Side-chain substitutions in a minibinder against a Methanocella peroxiredoxin

The starting design was a 64-residue helical minibinder that lay against its target mainly through its first helix, with help from its C-terminal end. The target was a thioredoxin-dependent peroxiredoxin from an unclassified Methanocella. All structures and binding effects described here were computed, and none was measured.

Target sequence: MYRMGSRPQVGEKAPGFILRDCLGEDIGLSEYKGKRNVILAFYRGQSDKYSMEWLSQLRDDYIAFRGMDTEVLAVGPDNIENTLNIGGRYDIPFKLLCDPGLEVVRQYGVYDDIMDNAMTSAFLIDMEGIIRYMYVGKVPQDVPSNVELIKHLRDVISE

Starting binder sequence: MKTAEEKAEELEFLVRHVIKYYLPEEKKEEYMKKFEEVLEEYKDNPEVLAEALKIVLEEVKAAR

The two are predicted to dock like this:
């Protein structure tokens, strides 16, 4: 009866969730409705160097994302303590959320059951909670560029 | 197995991170000063520095 997660598609409502951040505070996706667009990034955790490189890439343009009324929520499999270590080591200014049970990863249909981890992926969610863009990597280093994310954000803002 | 130096360095990054991104703006200067004083006071004793930084980290988390 539990089906392997069906991946939500562009134009659909993003599944809601509440996860703990690296300091133990509850962060819900719904907090951003009517306030911010969201880049929801699923990464593979502290031992995946490509994930760490991708978080650093997102960090490098975070001011640009915020200037477009956009927050970054990065979801990974590490516990709270190790997620805080990521934030400190890589100087991450955006929210790092903890999904150690891989529940939200499954909810978004980006769970890789061979590797028992996330498919590296990004969902652009507008202020109405609608998925406007989706990128699902075929390998851990296969991530959208910041230029690509900004391009799609501009499309959201102009519509 | 982490050395005392490695533990202290990790804690330094953690304290700086919480001050930078999680404290209210009006508290940042106070806690950064306290943090820097701890670094200077114990710079030659990594084992004591690591223990002092654990205390600072909990204080900074509580100050949010």
């Amino acid at each position: 009866m539990y089906r392997m997660g069906s991946r939500p598609q562009v134009g659909e409502k993003a599944p809601g969730f509440i996860l703990r951040d690296c300091l133990g505070e509850d962060i819900g996706l719904s907090e951003y409705k009517g306030k911010r667009n969201v880049i929801l990034a699923f990464y593979r955790g502290q031992s995946d160097k490509y994930s760490m490189e991708w978080l650093s890439q997102l960090r490098d343009d975070y001011i640009a994302f915020r200037g477009m009324d956009t927050e970054v929520l990065a979801v990974g499999p590490d516990n709270i303590e190790n997620t805080l270590n990521i934030g400190g080591r890589y100087d991450i200014p955006f929210k790092l959320l903890c999904d150690p049970g891989l529940e939200v990863v499954r909810q978004y249909g980006v769970y890789d059951d061979i590797m028992d981890n996330a498919m590296t992926s990004a969902f652009l969610i507008d202020m109405e909670g609608i998925i406007r863009y989706m990128y699902v990597g075929k390998v851990p280093q296969d991530v959208p560029s910041n230029v690509e994310l900004i391009k799609h954000l501009r499309d959201v803002i102009s519509e | 197995m982490k050395t005392a130096e490695e533990k202290a360095e990790e804690l330094e990054f953690l304290v700086r991170h919480v001050i930078k991104y999680y404290l209210p703006e009006e508290k940042k200067e106070e806690y950064m000063k306290k943090f820097e004083e701890v670094l200077e006071e114990y710079k030659d004793n990594p084992e004591v520095l690591a223990e002092a930084l654990k205390i600072v980290l909990e204080e900074v988390k509580a100050a949010r």

On the binder's helix 1, Phe13, Leu14 and His17 rested on a target helix, across Leu84, Asn85, Gly87 and Gly88. Binder Lys20 and Tyr21 met the loop that follows, at Asp91, Ile92 and Pro93. A separate target loop presented Cys22 and Leu23, and the binder's Val18, Tyr22, Lys61 and Arg64 gathered around that leucine, with Arg64 also forming a salt bridge to target Glu25. Each mutant was made from, and compared with, the best design up to that point, which I call the reference.

Mutant 1. Lys61Ile changed a residue on the binder's helix 3 that had been leaning on target Leu23. The substitution was predicted to compromise affinity, and the starting design remained the reference. The mutant could not be placed on the target with confidence, so there were no new contacts to read. Isoleucine might seem a natural partner for leucine, but lysine has a long, flexible hydrocarbon stem that can cover a nonpolar group while its charge stays in water. A shorter, branched side chain may have lacked that reach.

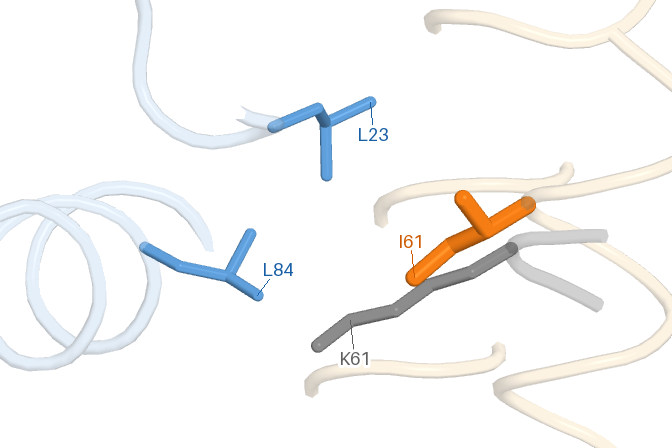
Lys61Ile beside target Leu23 and Leu84, with the old side chain in gray, the new one in orange and the target's residues in blue. The close-ups each come from a single predicted structure, whose polar contacts are dashed; some don't hold up in repeat predictions, and the text doesn't count them.

Mutant 2. Tyr22Ile replaced a helix 1 ring that had covered target Cys22 and Leu23. This variant's modelled binding was far weaker than that of the reference, and it was dropped. No reliable bound arrangement emerged. My inference is that the target loop suited the broad face and length of tyrosine, which a compact aliphatic group could not supply.

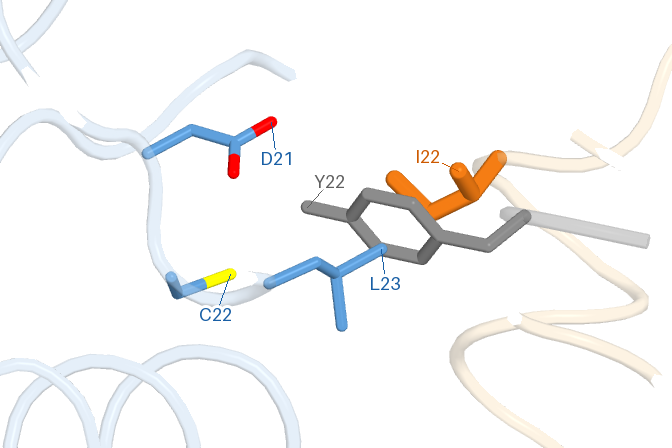
Tyr22Ile shown with target Asp21, Cys22 and Leu23.

Mutant 3. His17Phe altered the middle of helix 1, where the histidine had lain over target Gly87 and Gly88 and hydrogen-bonded to the backbone of Gly87. Predicted affinity increased, and this mutant became the reference. Phe17 gave up the hydrogen bond but kept both glycines and also reached target Cys22 and Leu84. Glycines leave a flat, open stretch on a helix where a ring can approach closely. The larger, nonpolar ring probably used that space better, linking the target helix to the neighboring loop.

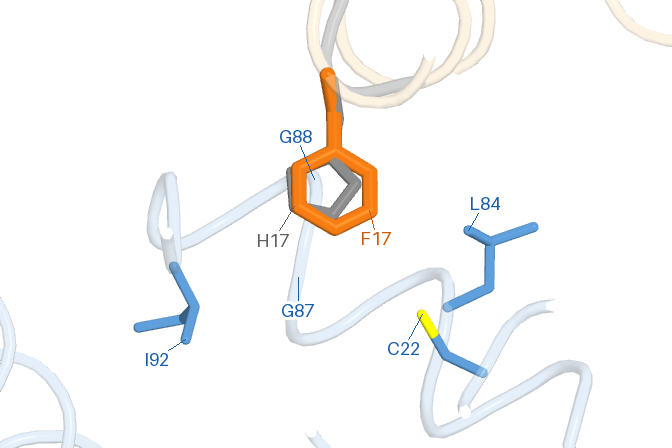
His17Phe among target Cys22, Leu84, Gly87, Gly88 and Ile92.

Mutant 4. Phe17Val took that same ring, with its contacts to target Cys22, Leu84, Gly87 and Gly88, and put a small branched group in its place. The predicted call was a large reduction in binding, so Phe17 stayed. The model settled on no trustworthy pose. Being hydrophobic was apparently not enough here. Valine is probably too short to fill the space over the glycines, which both histidine and phenylalanine had covered.

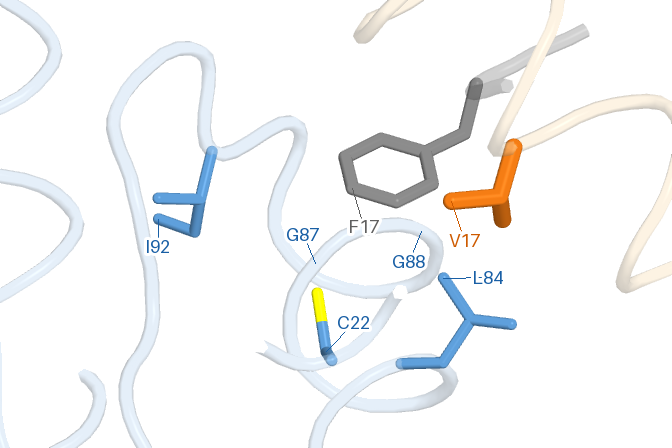
Phe17Val with target Cys22, Leu84, Gly87, Gly88 and Ile92 around it.

Mutant 5. Leu14Met sat about one helical turn earlier, where the leucine in the current reference touched target Leu84. In simulations of the complex, the variant was predicted to bind more favorably, and it took over as the reference. Met14 contacted both Leu84 and Asn85. Nearby, binder Glu10 picked up target Asn85 and binder Phe13 picked up Gly88 and Arg89, while binder Val18 lost touch with Leu23. Swapping leucine's forked end for a slim, flexible chain may have let helix 1 settle a little differently, so the gain need not have come from any single contact.

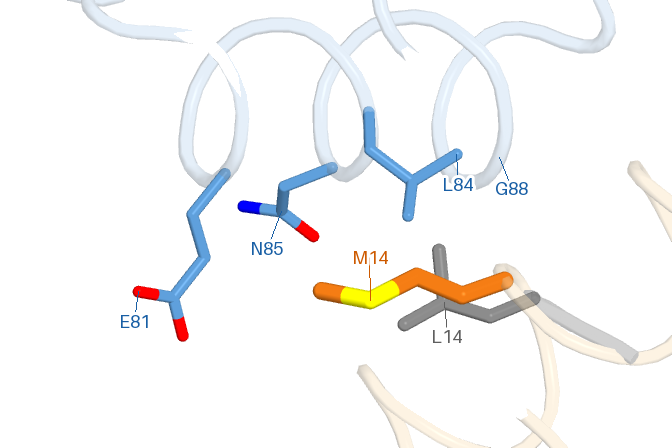
Leu14Met facing target Glu81, Leu84, Asn85 and Gly88.

Mutant 6. Glu10Val removed an acid near the start of helix 1 that had rested on target Asn85 and formed a salt bridge with Arg89. The substitution was expected to compromise affinity and was not kept. Val10 only grazed Asn85 and could not pair with the arginine. The lost salt bridge was one possible cause, but valine also put a nonpolar group with modest helix propensity at a polar edge of the interface. This mutant alone could not separate those effects.

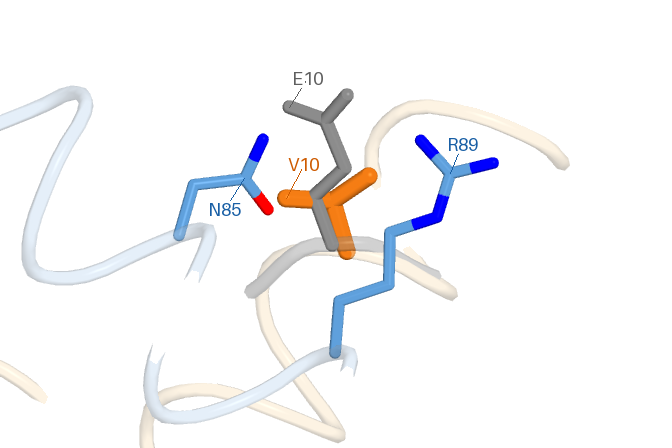
Glu10Val next to target Asn85 and Arg89.

Mutant 7. Val48Gly removed a side chain on helix 3 that had made no lasting contact with the target. Computed binding was stronger than that of the reference, so Gly48 was carried forward. The glycine had no steady target contact either, and the interface contacts did not explain the gain. A small shift in how the binder's helices fit together is conceivable. Glycine usually destabilizes a helix, so I would not turn this into a general rule.

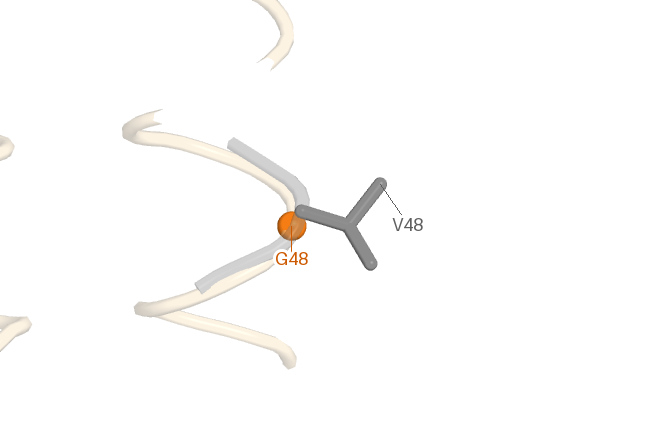
Val48Gly, with no target residue close enough to be drawn.

Mutant 8. Phe13Asn exchanged a helix 1 ring that lay on target Gly88 for a small amide. The variant's predicted affinity increased, and it became the new reference. Asn13 still touched Gly88 and gained no new partner, so the contacts offered little explanation. This position lies toward the edge of the site, near target Arg89, where a compact polar group may have been easier to accommodate than a bulky nonpolar one.

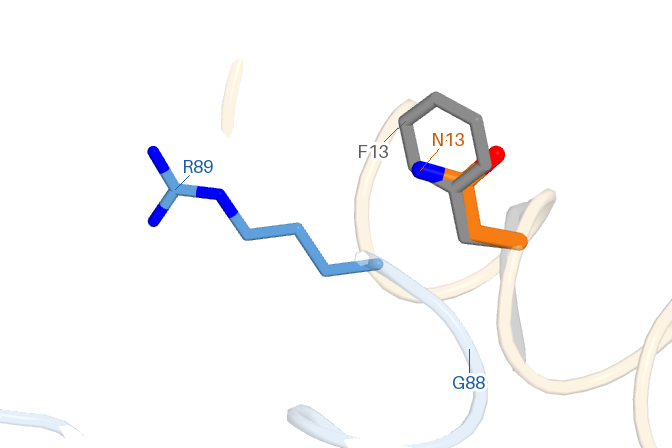
Phe13Asn beside target Gly88 and Arg89.

Mutant 9. Met14Tyr put an aromatic ring where methionine had been in contact with target Leu84 and Asn85. The prediction was for sharply reduced binding, and Met14 was retained. Tyr14 touched the same residues and even added a hydrogen bond to Asn85. Elsewhere, however, binder Glu10 came away from Asn85 and binder Lys61 from Leu23. The rigid ring may have propped the binder out of position, costing more than the hydrogen bond returned.

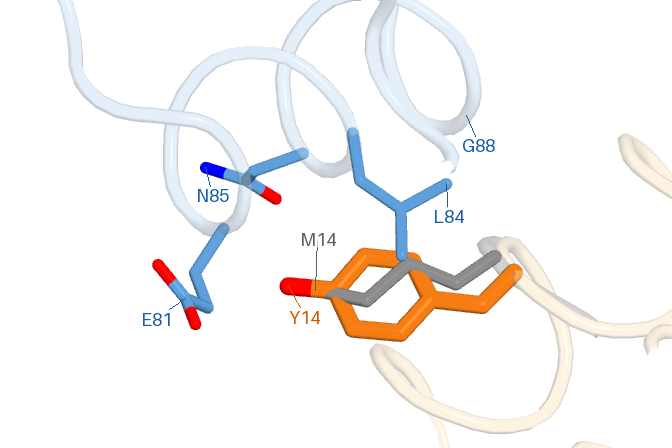
Met14Tyr facing target Glu81, Leu84, Asn85 and Gly88.

Mutant 10. Glu10Asp shortened the acid, which in this reference touched target Asn85 but showed no salt bridge to Arg89. In the simulated complex it was predicted to bind about as favorably as the reference, and Glu10 stayed. Asp10 kept the Asn85 contact and did pair with Arg89, while binder Arg64 made closer contact with target Glu25. These additions brought no clear benefit, perhaps because an exposed ion pair competes with water and yields little net energy.

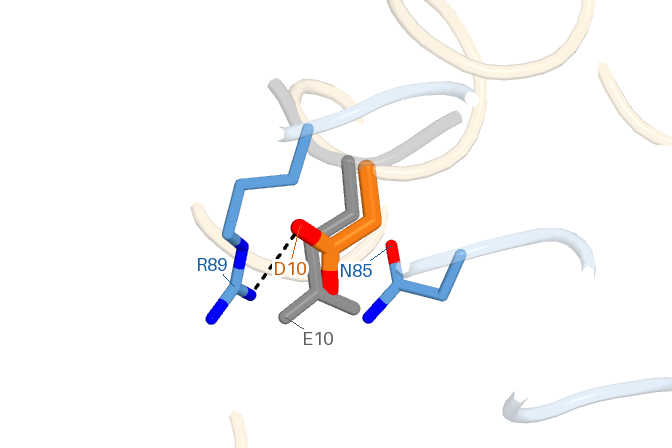
Glu10Asp next to target Asn85 and Arg89.

Mutant 11. Tyr22Leu returned to the binder tyrosine that, in the current reference, rested on target Leu23. The substitution was predicted to compromise affinity severely and was discarded. Leu22 still touched Leu23, so the contacts alone did not account for the drop. Leucine is comfortable in helices, which made isoleucine's beta branching an unlikely sole explanation for the earlier loss. Together, the two mutants suggested a need for something particular to tyrosine, whether its ring, its length or its hydroxyl.

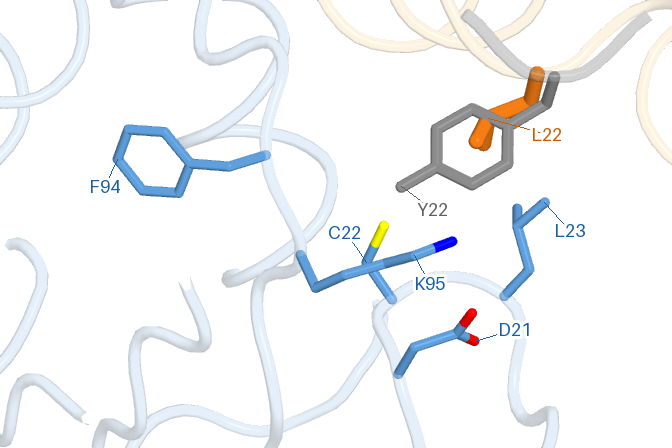
Tyr22Leu shown with target Asp21, Cys22, Leu23, Phe94 and Lys95.

Mutant 12. Glu41Lys reversed a charge on helix 2, at a position with no persistent contact with the target. Its modelled binding was weaker than that of the reference, so Glu41 was kept. Lys41 also stayed clear of the target, leaving no direct explanation at the interface. Altered charge interactions within the binder, or at longer range, were possible but unproven causes.

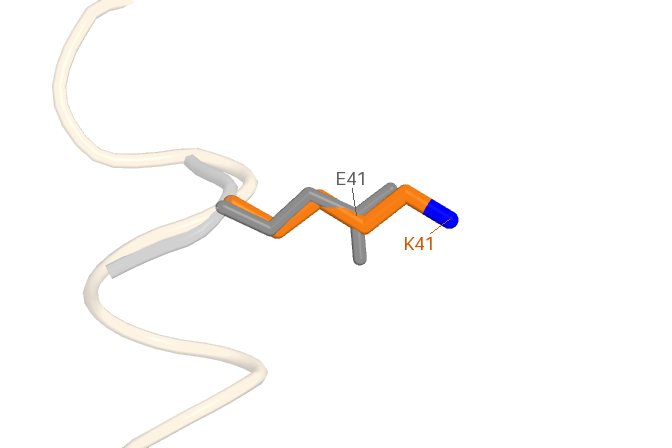
Glu41Lys, with no target residue near enough to appear.

Mutant 13. Met14His placed a smaller, polar ring at the position where methionine met target Leu84 and Asn85. Predicted affinity decreased, and the reference was unchanged. His14 kept both contacts and hydrogen-bonded to Asn85, but binder Lys61 again lost target Leu23. This echoed the tyrosine mutant with a milder penalty, consistent with rigid rings fitting poorly here and the larger one fitting worse.

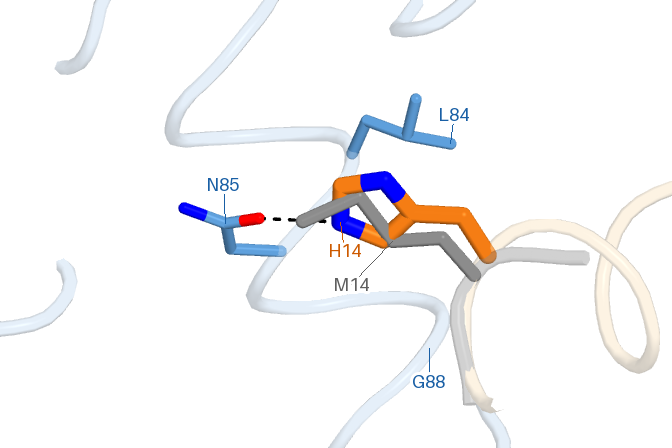
Met14His facing target Leu84, Asn85 and Gly88.

Mutant 14. Met14Thr cut the side chain that spanned target Leu84 and Asn85 down to a short one bearing a hydroxyl. The predicted call was essentially no change in binding, and Met14 remained in the reference. Thr14 touched only Leu84. Reaching Asn85 from this position therefore seemed dispensable. What methionine and threonine may share is an ability to meet Leu84 without crowding the interface, one by flexing and the other by being small.

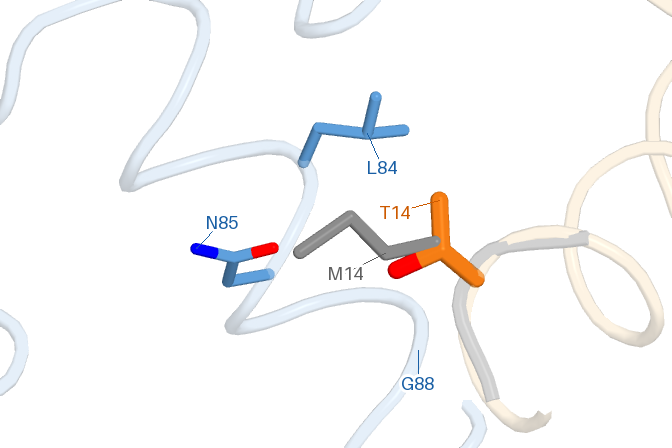
Met14Thr facing target Leu84, Asn85 and Gly88.

Mutant 15. Glu10Asn swapped the acid resting on target Asn85 for a neutral amide. In simulations the variant was predicted to bind about as well as the reference, which kept Glu10. Asn10 only brushed Asn85, and binder Leu57 gained a contact with target Leu84. A negative charge was apparently not required. Since aspartate and asparagine were tolerated and valine was not, polarity looked more important than a salt bridge, although valine had been tested in an earlier reference.

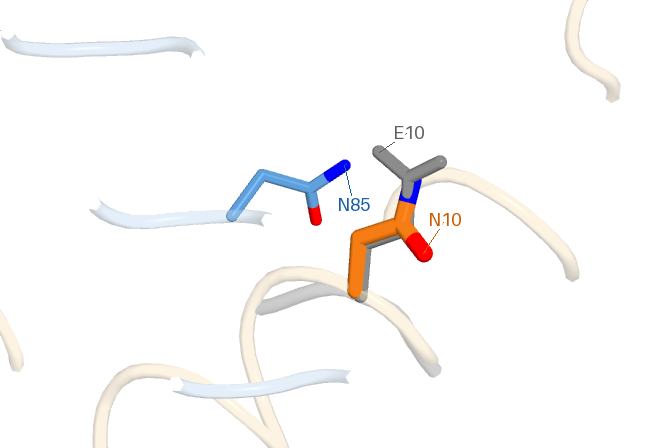
Glu10Asn next to target Asn85.

Mutant 16. Tyr21Arg replaced a helix 1 tyrosine that had hydrogen-bonded to target Asp91 and lain along Asp91, Ile92 and Pro93. The substitution was predicted to compromise affinity and was not adopted. Arg21 formed a salt bridge with Asp91 and kept Pro93, but no longer touched Ile92. Binder Phe17 also lost target Cys22, while binder Leu57 gained Leu84. Tyrosine probably suited this loop because it offered both a polar tip and a nonpolar face, and binder Lys20 already gave Asp91 a charged partner.

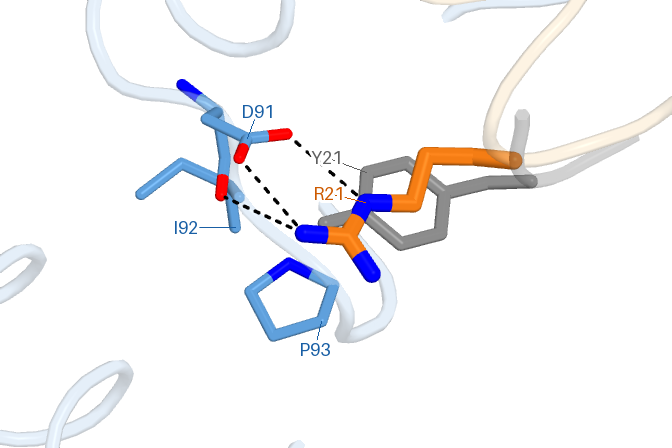
Tyr21Arg against target Asp91, Ile92 and Pro93.

The best design overall was mutant 8, which carried Phe13Asn + Leu14Met + His17Phe + Val48Gly. It was predicted to bind far better than the starting design, and its interface was modelled with confidence.

Final binder sequence: MKTAEEKAEELENMVRFVIKYYLPEEKKEEYMKKFEEVLEEYKDNPEGLAEALKIVLEEVKAAR

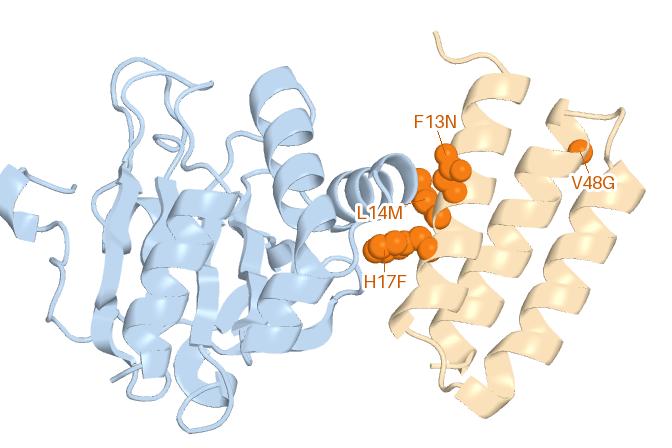
The whole final complex, with the target in pale blue, the binder in pale orange and the side chains that differ from the start as orange spheres.

For this target, the predictions favored an interface carried by aromatic side chains at binder positions 17, 21 and 22. Phenylalanine at 17 covered target Gly87 and Gly88 and reached Cys22 and Leu84. Tyrosine at 21 followed the Asp91 to Pro93 loop, and tyrosine at 22 rested on Leu23, with the long side chain of Lys61 helping to cover that leucine. Binder Lys20 and Arg64 kept their salt bridges to target Asp91 and Glu25, though neither was tested by substitution. Position 14 did best with a flexible or small residue against Leu84, such as methionine or threonine, and the edge positions 10 and 13 did best with polar ones.

The predictions argued against branched aliphatic residues at 10, 17, 22 and 61, rings at 14 and arginine at 21. Away from the interface they preferred glycine to valine at 48 and glutamate to lysine at 41, for reasons the contacts did not reveal. Throughout, they tended to favor a good fit in shape over an added hydrogen bond or salt bridge.